# Nanobody variants against a polymerase nucleotidyl transferase domain-containing protein

The target was a polymerase nucleotidyl transferase domain-containing protein from Actinomycetes.

Target sequence: MHEVVESKRHEVELLCRELSVRRLDVFGSAVGDAFDAESSDLDVLVEFGEAAGVDYFDHYFSLKEGLERIFGRSVDVVTVSSIKNPYFKKDVMRTREALYAA

Starting nanobody, numbered sequentially: QLQLQESGPGLVKPSETLSLTCTVSGGSVSDSAYYWSWIRQPPGKGLEWIGHINHRGFANYNPSLENRVTISVDTSKNQFSLKLSSVTAADTAVYYCARGDKLRARRTLGAYRGQGTLVTVSS

Backbone model:
Amino acid sequence: MHEVVESKRHEVELLCRELSVRRLDVFGSAVGDAFDAESSDLDVLVEFGEAAGVDYFDHYFSLKEGLERIFGRSVDVVTVSSIKNPYFKKDVMRTREALYAA
Amino acid sequence: QLQLQESGPGLVKPSETLSLTCTVSGGSVSDSAYYWSWIRQPPGKGLEWIGHINHRGFANYNPSLENRVTISVDTSKNQFSLKLSSVTAADTAVYYCARGDKLRARRTLGAYRGQGTLVTVSS
């Protein structure tokens, strides 16, 4: 996991607790040697907790906006349950590294 | 300049698949700055976000629909599409395609929306 991402772990933990996130992982270039601290987008994989009355739209975009504020870059937030492509899912699960777990 | 146009059948039989296409002009579905979204409004109800897809093919769906919905992008035709399977009368709605800014997605979603197309689910 790149230091730019690791150095923000505490801020990410606070945001995830606020938004009832069960698990947040980084994947793609952020976990490999290809990550460029100046230009790379950040890819994250999320599982939200099972909360009654939770507005998914508001939680999803609040998480995305919060992560973008923390990291100062575009963040692509992928919900695990939305992954339908088995080849993409295999690649994500192989490369993911945990940033937060409840 | 930017124009989004929904197309597809206005009548779908129960248990079949609703299939809609959004044709984009004055912009590109490959543009990394945007999400490409589907929204619907059932009669007498508020807007319901269905899901979105980005230029890399990363889709996210409303959990209430995720088992029945697929959103796809076709960069060669500058289009993105919606398939909603196993429809019932509850899926009758006006369906809109929309563009959302990645950094301001909630604020821009309503500003860049198509005219909408009514899809009725009926025998």

The structures and binding effects described here, however plausible, were computed rather than measured.

## Round 1: R to S at position 56, N to G at 60, A to V at 105

Benchmarked against the starting design, this variant ranked far lower for predicted binding. In CDR2, R56 had formed salt bridges with target D43 and D76, and N60 had hydrogen-bonded to target Y60, V77 and T79. CDR3's A105 had rested on target F61. No reliable pose emerged, so the lost charge pairing was only a possible cause.

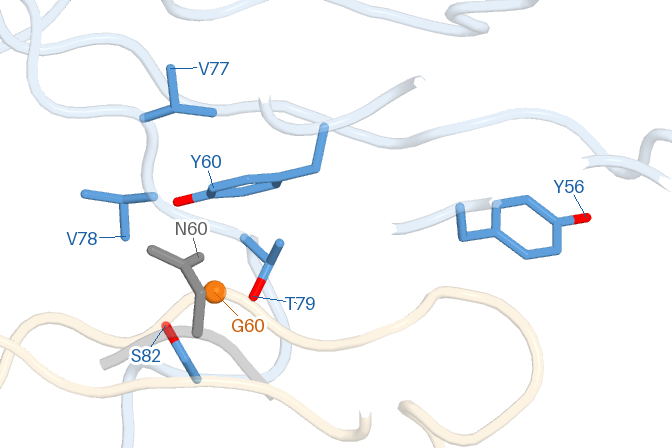
N to G at position 60 near target Y60, V77 and T79, with the old side chain gray, the new orange and target residues blue. In every panel, a dashed line is a polar contact in that particular model; the text goes by what most predictions agree on, which may be fewer bonds.

## Round 2: N to M at position 54, A to R at 59, Y to F at 61

The call for these CDR2 mutations was that predicted binding stayed about flat. Positions 54 and 61 lost their hydrogen bonds to target D76 and S82, respectively. Binder H55 and the backbone of R59 picked up those partners, perhaps compensating. The starting sequence remained the working design.

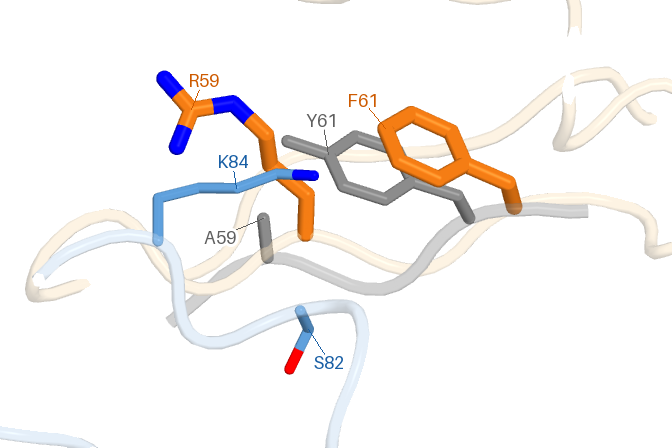
Y to F at position 61 and A to R at 59, near target S82 and K84.

## Round 3: N to Q at position 54, Y to W at 61

For this pair, binding was expected to hold roughly level. Binder Q54 only grazed target D76, and W61 gave up target S82 and K84. New contacts, from binder Y35 to target F61 and binder N60 to target Y56, may have offset the losses. Neither mutation was kept.

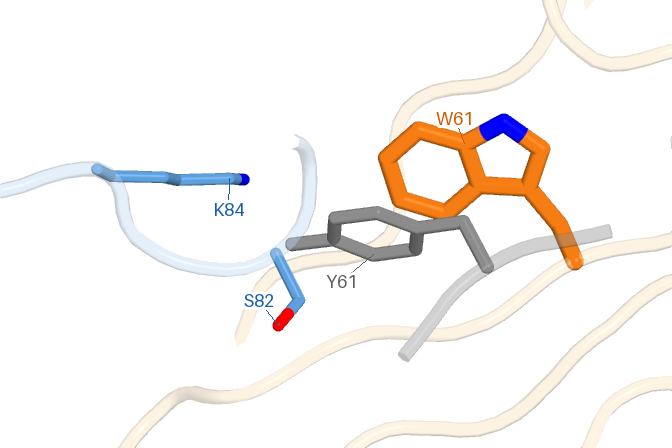
Y to W at position 61, near target S82 and K84.

## Round 4: N to S at position 60, K to T at 102

With these mutations, the modelled association seemed to deteriorate sharply. The variant could not be placed reliably. Threonine could not reproduce the salt bridge from CDR3's K102 to target D76, and serine may have disturbed the hydrogen bonds at binder position 60, but neither effect was isolated.

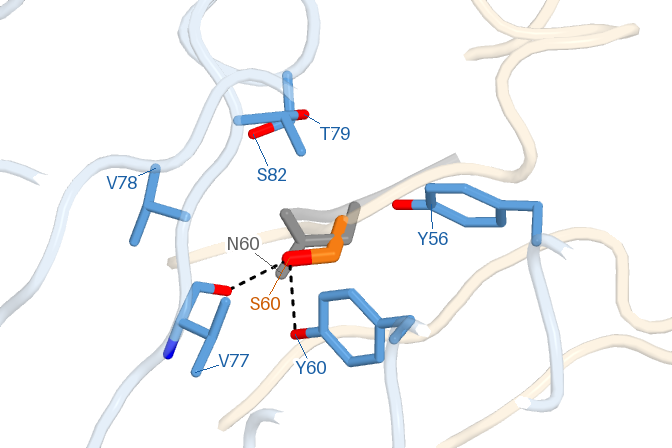
N to S at position 60, near target Y60, V77 and T79.

## Round 5: F to L at position 58, N to A at 60, K to Y at 102

Bearing these mutations, the binder was predicted to bind more strongly, and it became the working design. L58 kept target D76 and V78 but lost F27 and F88. A60 retained only the packing against target Y60, while Y102 traded the salt bridge for packing on target F61 and K64.

The pose shifted, and the backbone of binder A59 gained hydrogen bonds to target S82 and the T79 backbone. Smaller CDR2 side chains may have let the main chains meet.

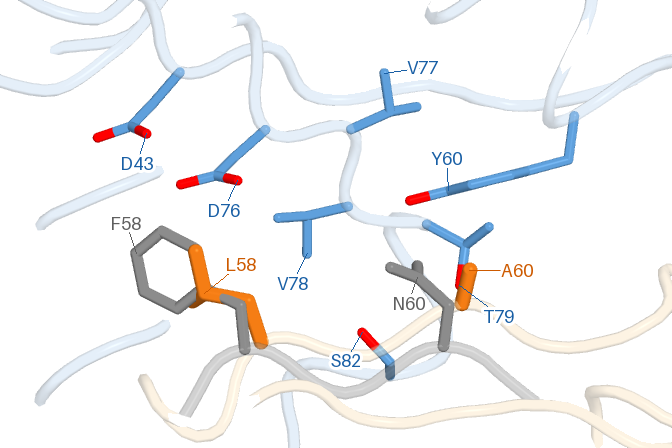
N to A at position 60 and F to L at 58, near target Y60, D76 and V78.

## Round 6: A to N at position 60, R to Y at 106

Against the working design, this variant ranked far lower for predicted binding. It yielded no dependable pose. Tyrosine removed the charge that CDR3's R106 had paired with target E65, and asparagine may no longer have fitted the shifted CDR2.

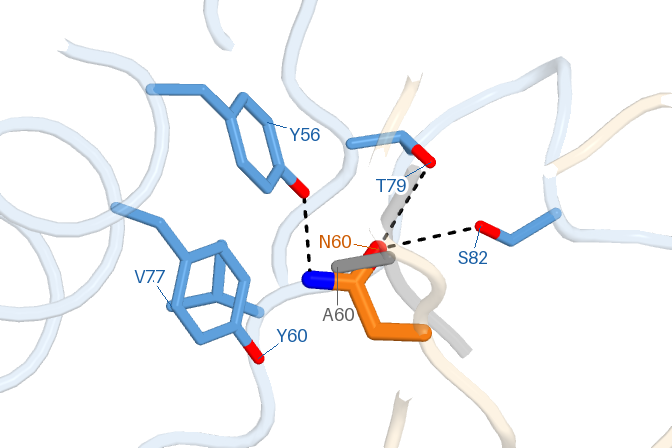
A to N at position 60, near target Y60 and T79.

## Round 7: Y to L at position 35, Y to K at 102

Here the call was that predicted binding went up. The restored K102 formed salt bridges with target D41 and D76 and a backbone hydrogen bond to target K64, suggesting that a cation suited this acidic patch better than a ring. In CDR1, L35 left target F61, which binder W49 and A105 now contacted. Both mutations were carried forward.

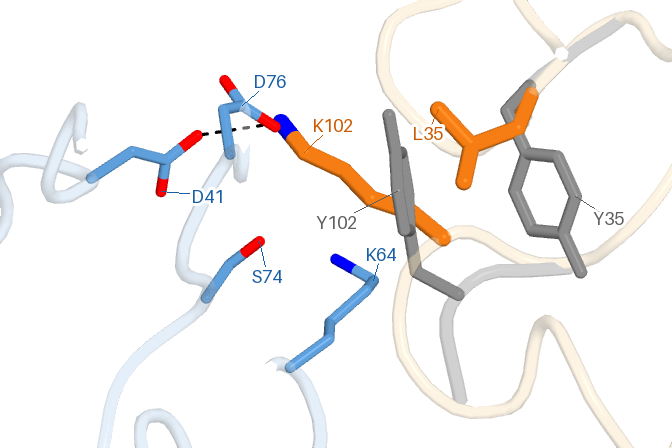
Y to K at position 102 and Y to L at 35, near target D41, K64 and D76, with the old binder laid onto the new pose.

## Round 8: L to I at position 103, R to I at 106

For these CDR3 mutations, binding was expected to fall steeply. Binder R106 had lain against target F57 and F61, paired with D58 and E65, and hydrogen-bonded to S62. Isoleucine, short and uncharged, merely brushed target F57. Binder I103 also lost target S74, so both changes may have contributed.

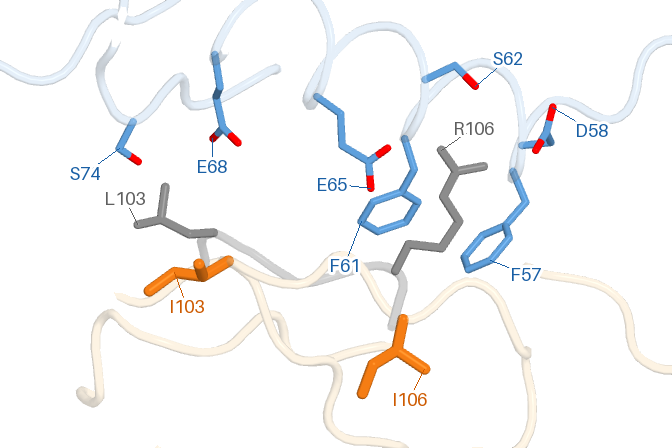
R to I at position 106 and L to I at 103, near target F57, D58, E65 and S74.

## Round 9: A to D at position 59, R to N at 106

With this pair, the computed association seemed to deteriorate greatly, and no trustworthy pose remained. Asparagine lacked the reach and charge to span target D58 and E65. Aspartate may also have been unfavorable where CDR2 met the target backbone.

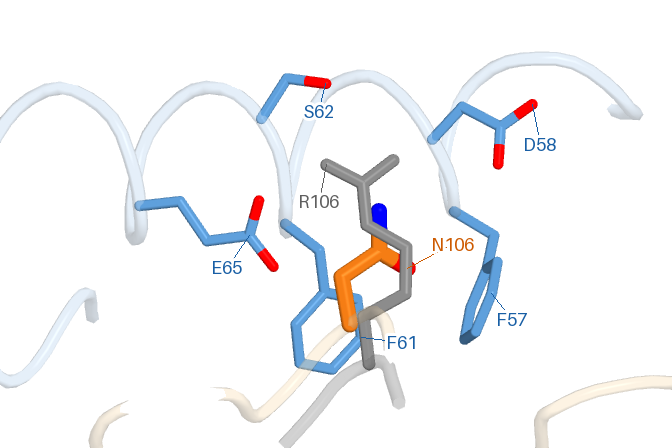
R to N at position 106, near target D58, F61 and E65.

## Round 10: L to H at position 35, A to I at 59

Carrying H35 and I59, the binder was predicted to bind much less strongly. H35 hardly reached the target, while I59 kept its backbone hydrogen bonds and added packing on target S82. Binder Y61 lost target S81, but these small contact changes did not explain so large a drop.

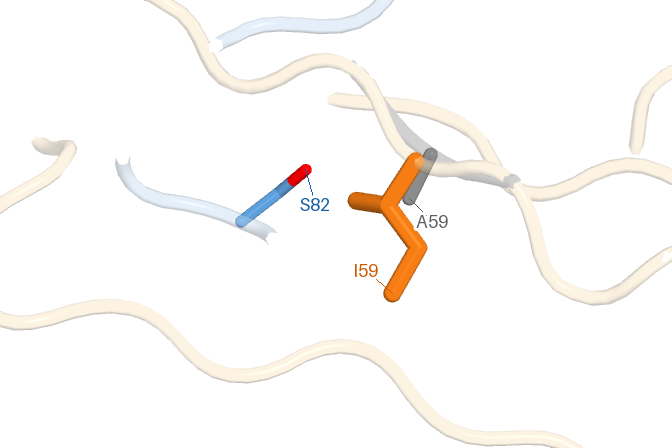
A to I at position 59, beside target S82.

## Round 11: G to S at position 100, R to A at 107

Compared with the working design, this variant ranked higher for predicted binding, and both mutations were kept. Neither CDR3 position touched the target consistently before or after, so contacts offered no explanation. An effect on loop shape or flexibility was possible.

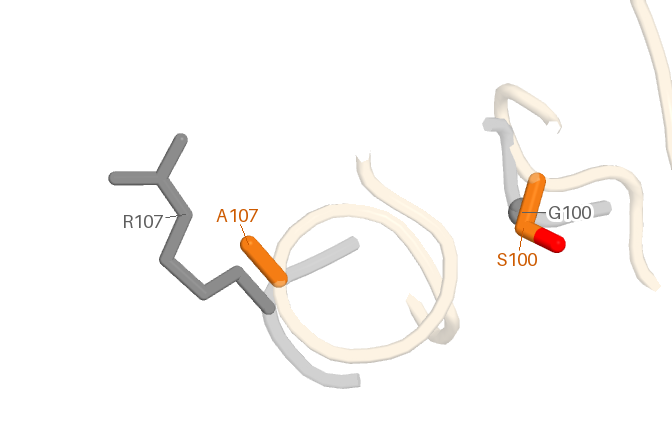
G to S at position 100 and R to A at 107, with no target residue close enough to draw.

## Round 12: A to Q at position 60, A to D at 105, R to W at 106

The call for this trio was that predicted binding went far down. No convincing pose was found. Binder A60 had sat against target Y60, and A105 against target F61 and K64, where larger polar groups may have fitted poorly. Tryptophan also could not supply arginine's salt bridges.

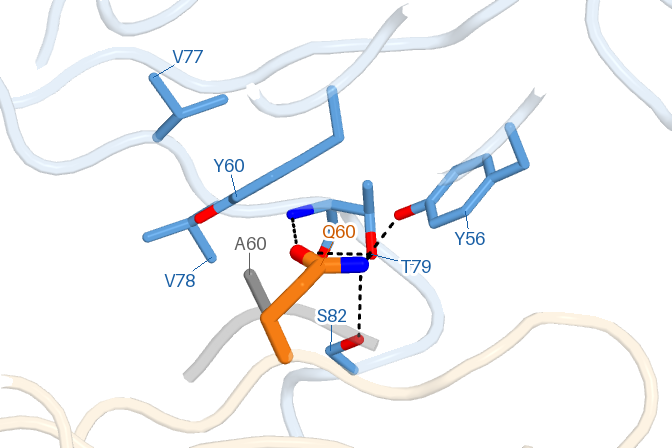
A to Q at position 60, near target Y56, Y60 and T79.

## Round 13: L to I at position 58, Y to Q at 61, L to T at 103

For these mutations, binding was expected to fall a long way. I58 lost target F27, which leucine had by then regained, and T103 lost target S74. Q61 hydrogen-bonded to target S81, but the backbone bonds from binder positions 59 and 61 to target T79 disappeared, suggesting a less well seated CDR2.

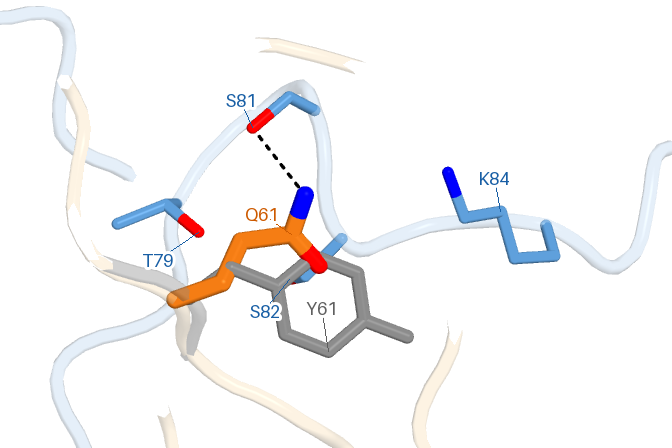
Y to Q at position 61, near target T79, S81 and S82.

## Round 14: L to K at position 58, A to V at 59, R to K at 106

With these changes, the modelled association seemed to deteriorate severely, leaving no credible pose. K58 put a charge where leucine had met hydrophobic target F27, V78 and F88, and V59 added bulk near target S82. K106 kept the charge but lacked arginine's flat, hydrogen-bonding head. Any of these could have mattered.

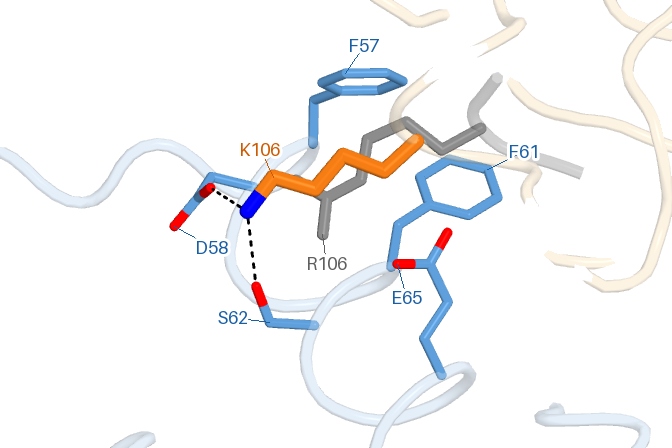
R to K at position 106, near target D58, S62 and E65.

## Round 15: D to N at position 101, K to R at 102, A to K at 107

Bearing these CDR3 mutations, the binder was predicted to bind with about unchanged strength. R102 preserved the salt bridges to target D41 and D76, suggesting that either cation could serve. Binder positions 101 and 107 still made no lasting target contact. The working design was retained.

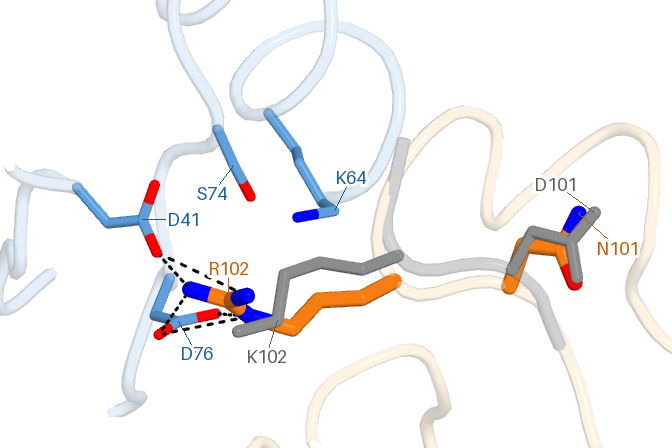
K to R at position 102 and D to N at 101, near target D41 and D76.

## Round 16: H to F at position 52, L to F at 103, A to I at 105

Benchmarked against the working design, this variant ranked far lower for predicted binding. In CDR2, F52 still lay against target Y60 and F61 but could not make histidine's hydrogen bond to that tyrosine. F103 lost target S74, while I105 kept alanine's partners. The backbone bonds to target T79 also vanished, so added bulk may have displaced CDR2.

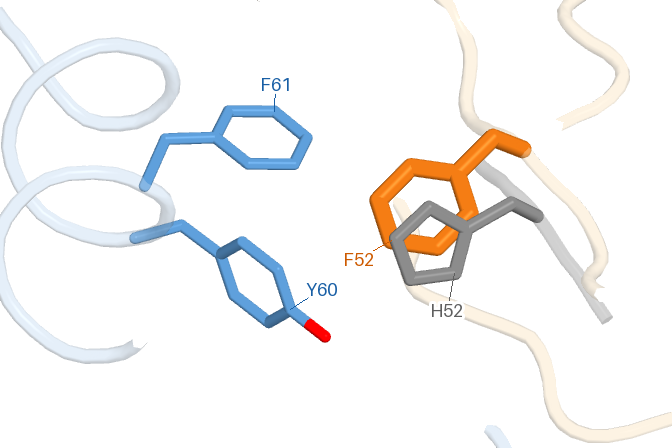
H to F at position 52, beside target Y60 and F61.

## Round 17: N to T at position 54, K to R at 102, L to R at 103

The call here was that predicted binding went down. R102 maintained its salt bridges, and R103 lay against target R73 and S74, possibly at the cost of charge repulsion. T54 lost the hydrogen bond to target D76, although variants lacking that bond from position 54 had held level in rounds 2 and 3.

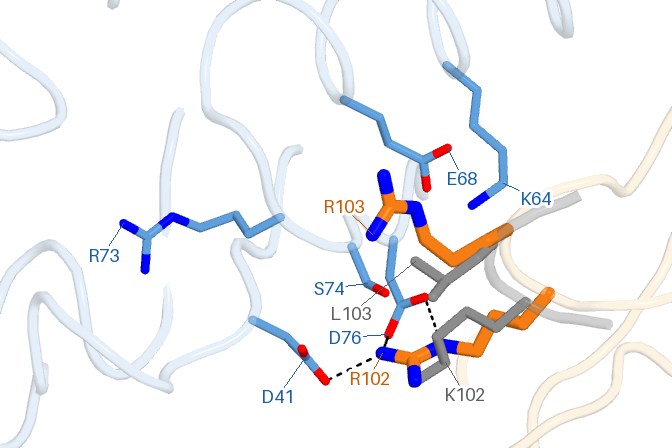
K to R at position 102 and L to R at 103, near target D41, R73, S74 and D76.

## The final design and what the predictions favored

The working design from round 11 was the best overall, ranking far above the start for predicted binding. It carried Y to L at position 35, F to L at 58, N to A at 60, G to S at 100 and R to A at 107.

Final sequence: QLQLQESGPGLVKPSETLSLTCTVSGGSVSDSAYLWSWIRQPPGKGLEWIGHINHRGLAAYNPSLENRVTISVDTSKNQFSLKLSSVTAADTAVYYCARSDKLRARATLGAYRGQGTLVTVSS

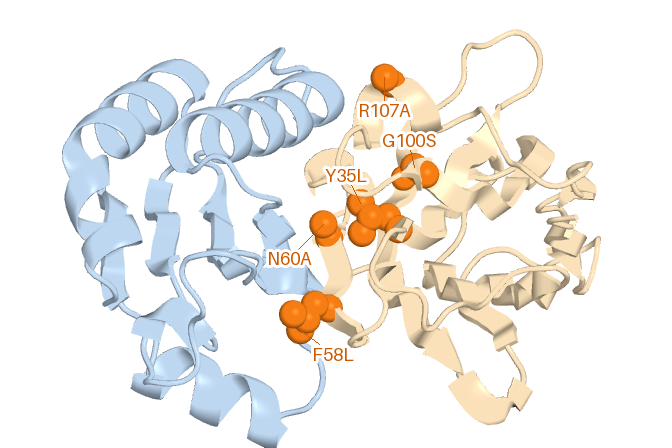
The final complex, with the target pale blue, the binder pale orange and side chains that differ from the start as orange spheres.

The predictions favored positive side chains facing the target's acids: binder R56 at target D43 and D76, lysine or arginine at binder position 102 for target D41 and D76, and binder R106 at target D58 and E65. Every variant replacing R106 fared far worse, though each carried other mutations too.

The target's aromatic surface of Y56, F57, Y60 and F61 was covered by framework W49 and P63, the hydrogen-bonding ring of binder H52, small alanines at 60 and 105, and L109. Binder L58 met target F27, V78 and F88, and L103 met target S74. The favored CDR2 kept A59 small and bonded to target T79 through the backbones of A59 and Y61.

Because mutations came in groups, the cautions remained inferences. The predictions leaned against removing the interface arginines, adding charge at binder position 58, replacing H52 or L103, and enlarging positions 59, 60 or 105 once CDR2 had settled against the target backbone.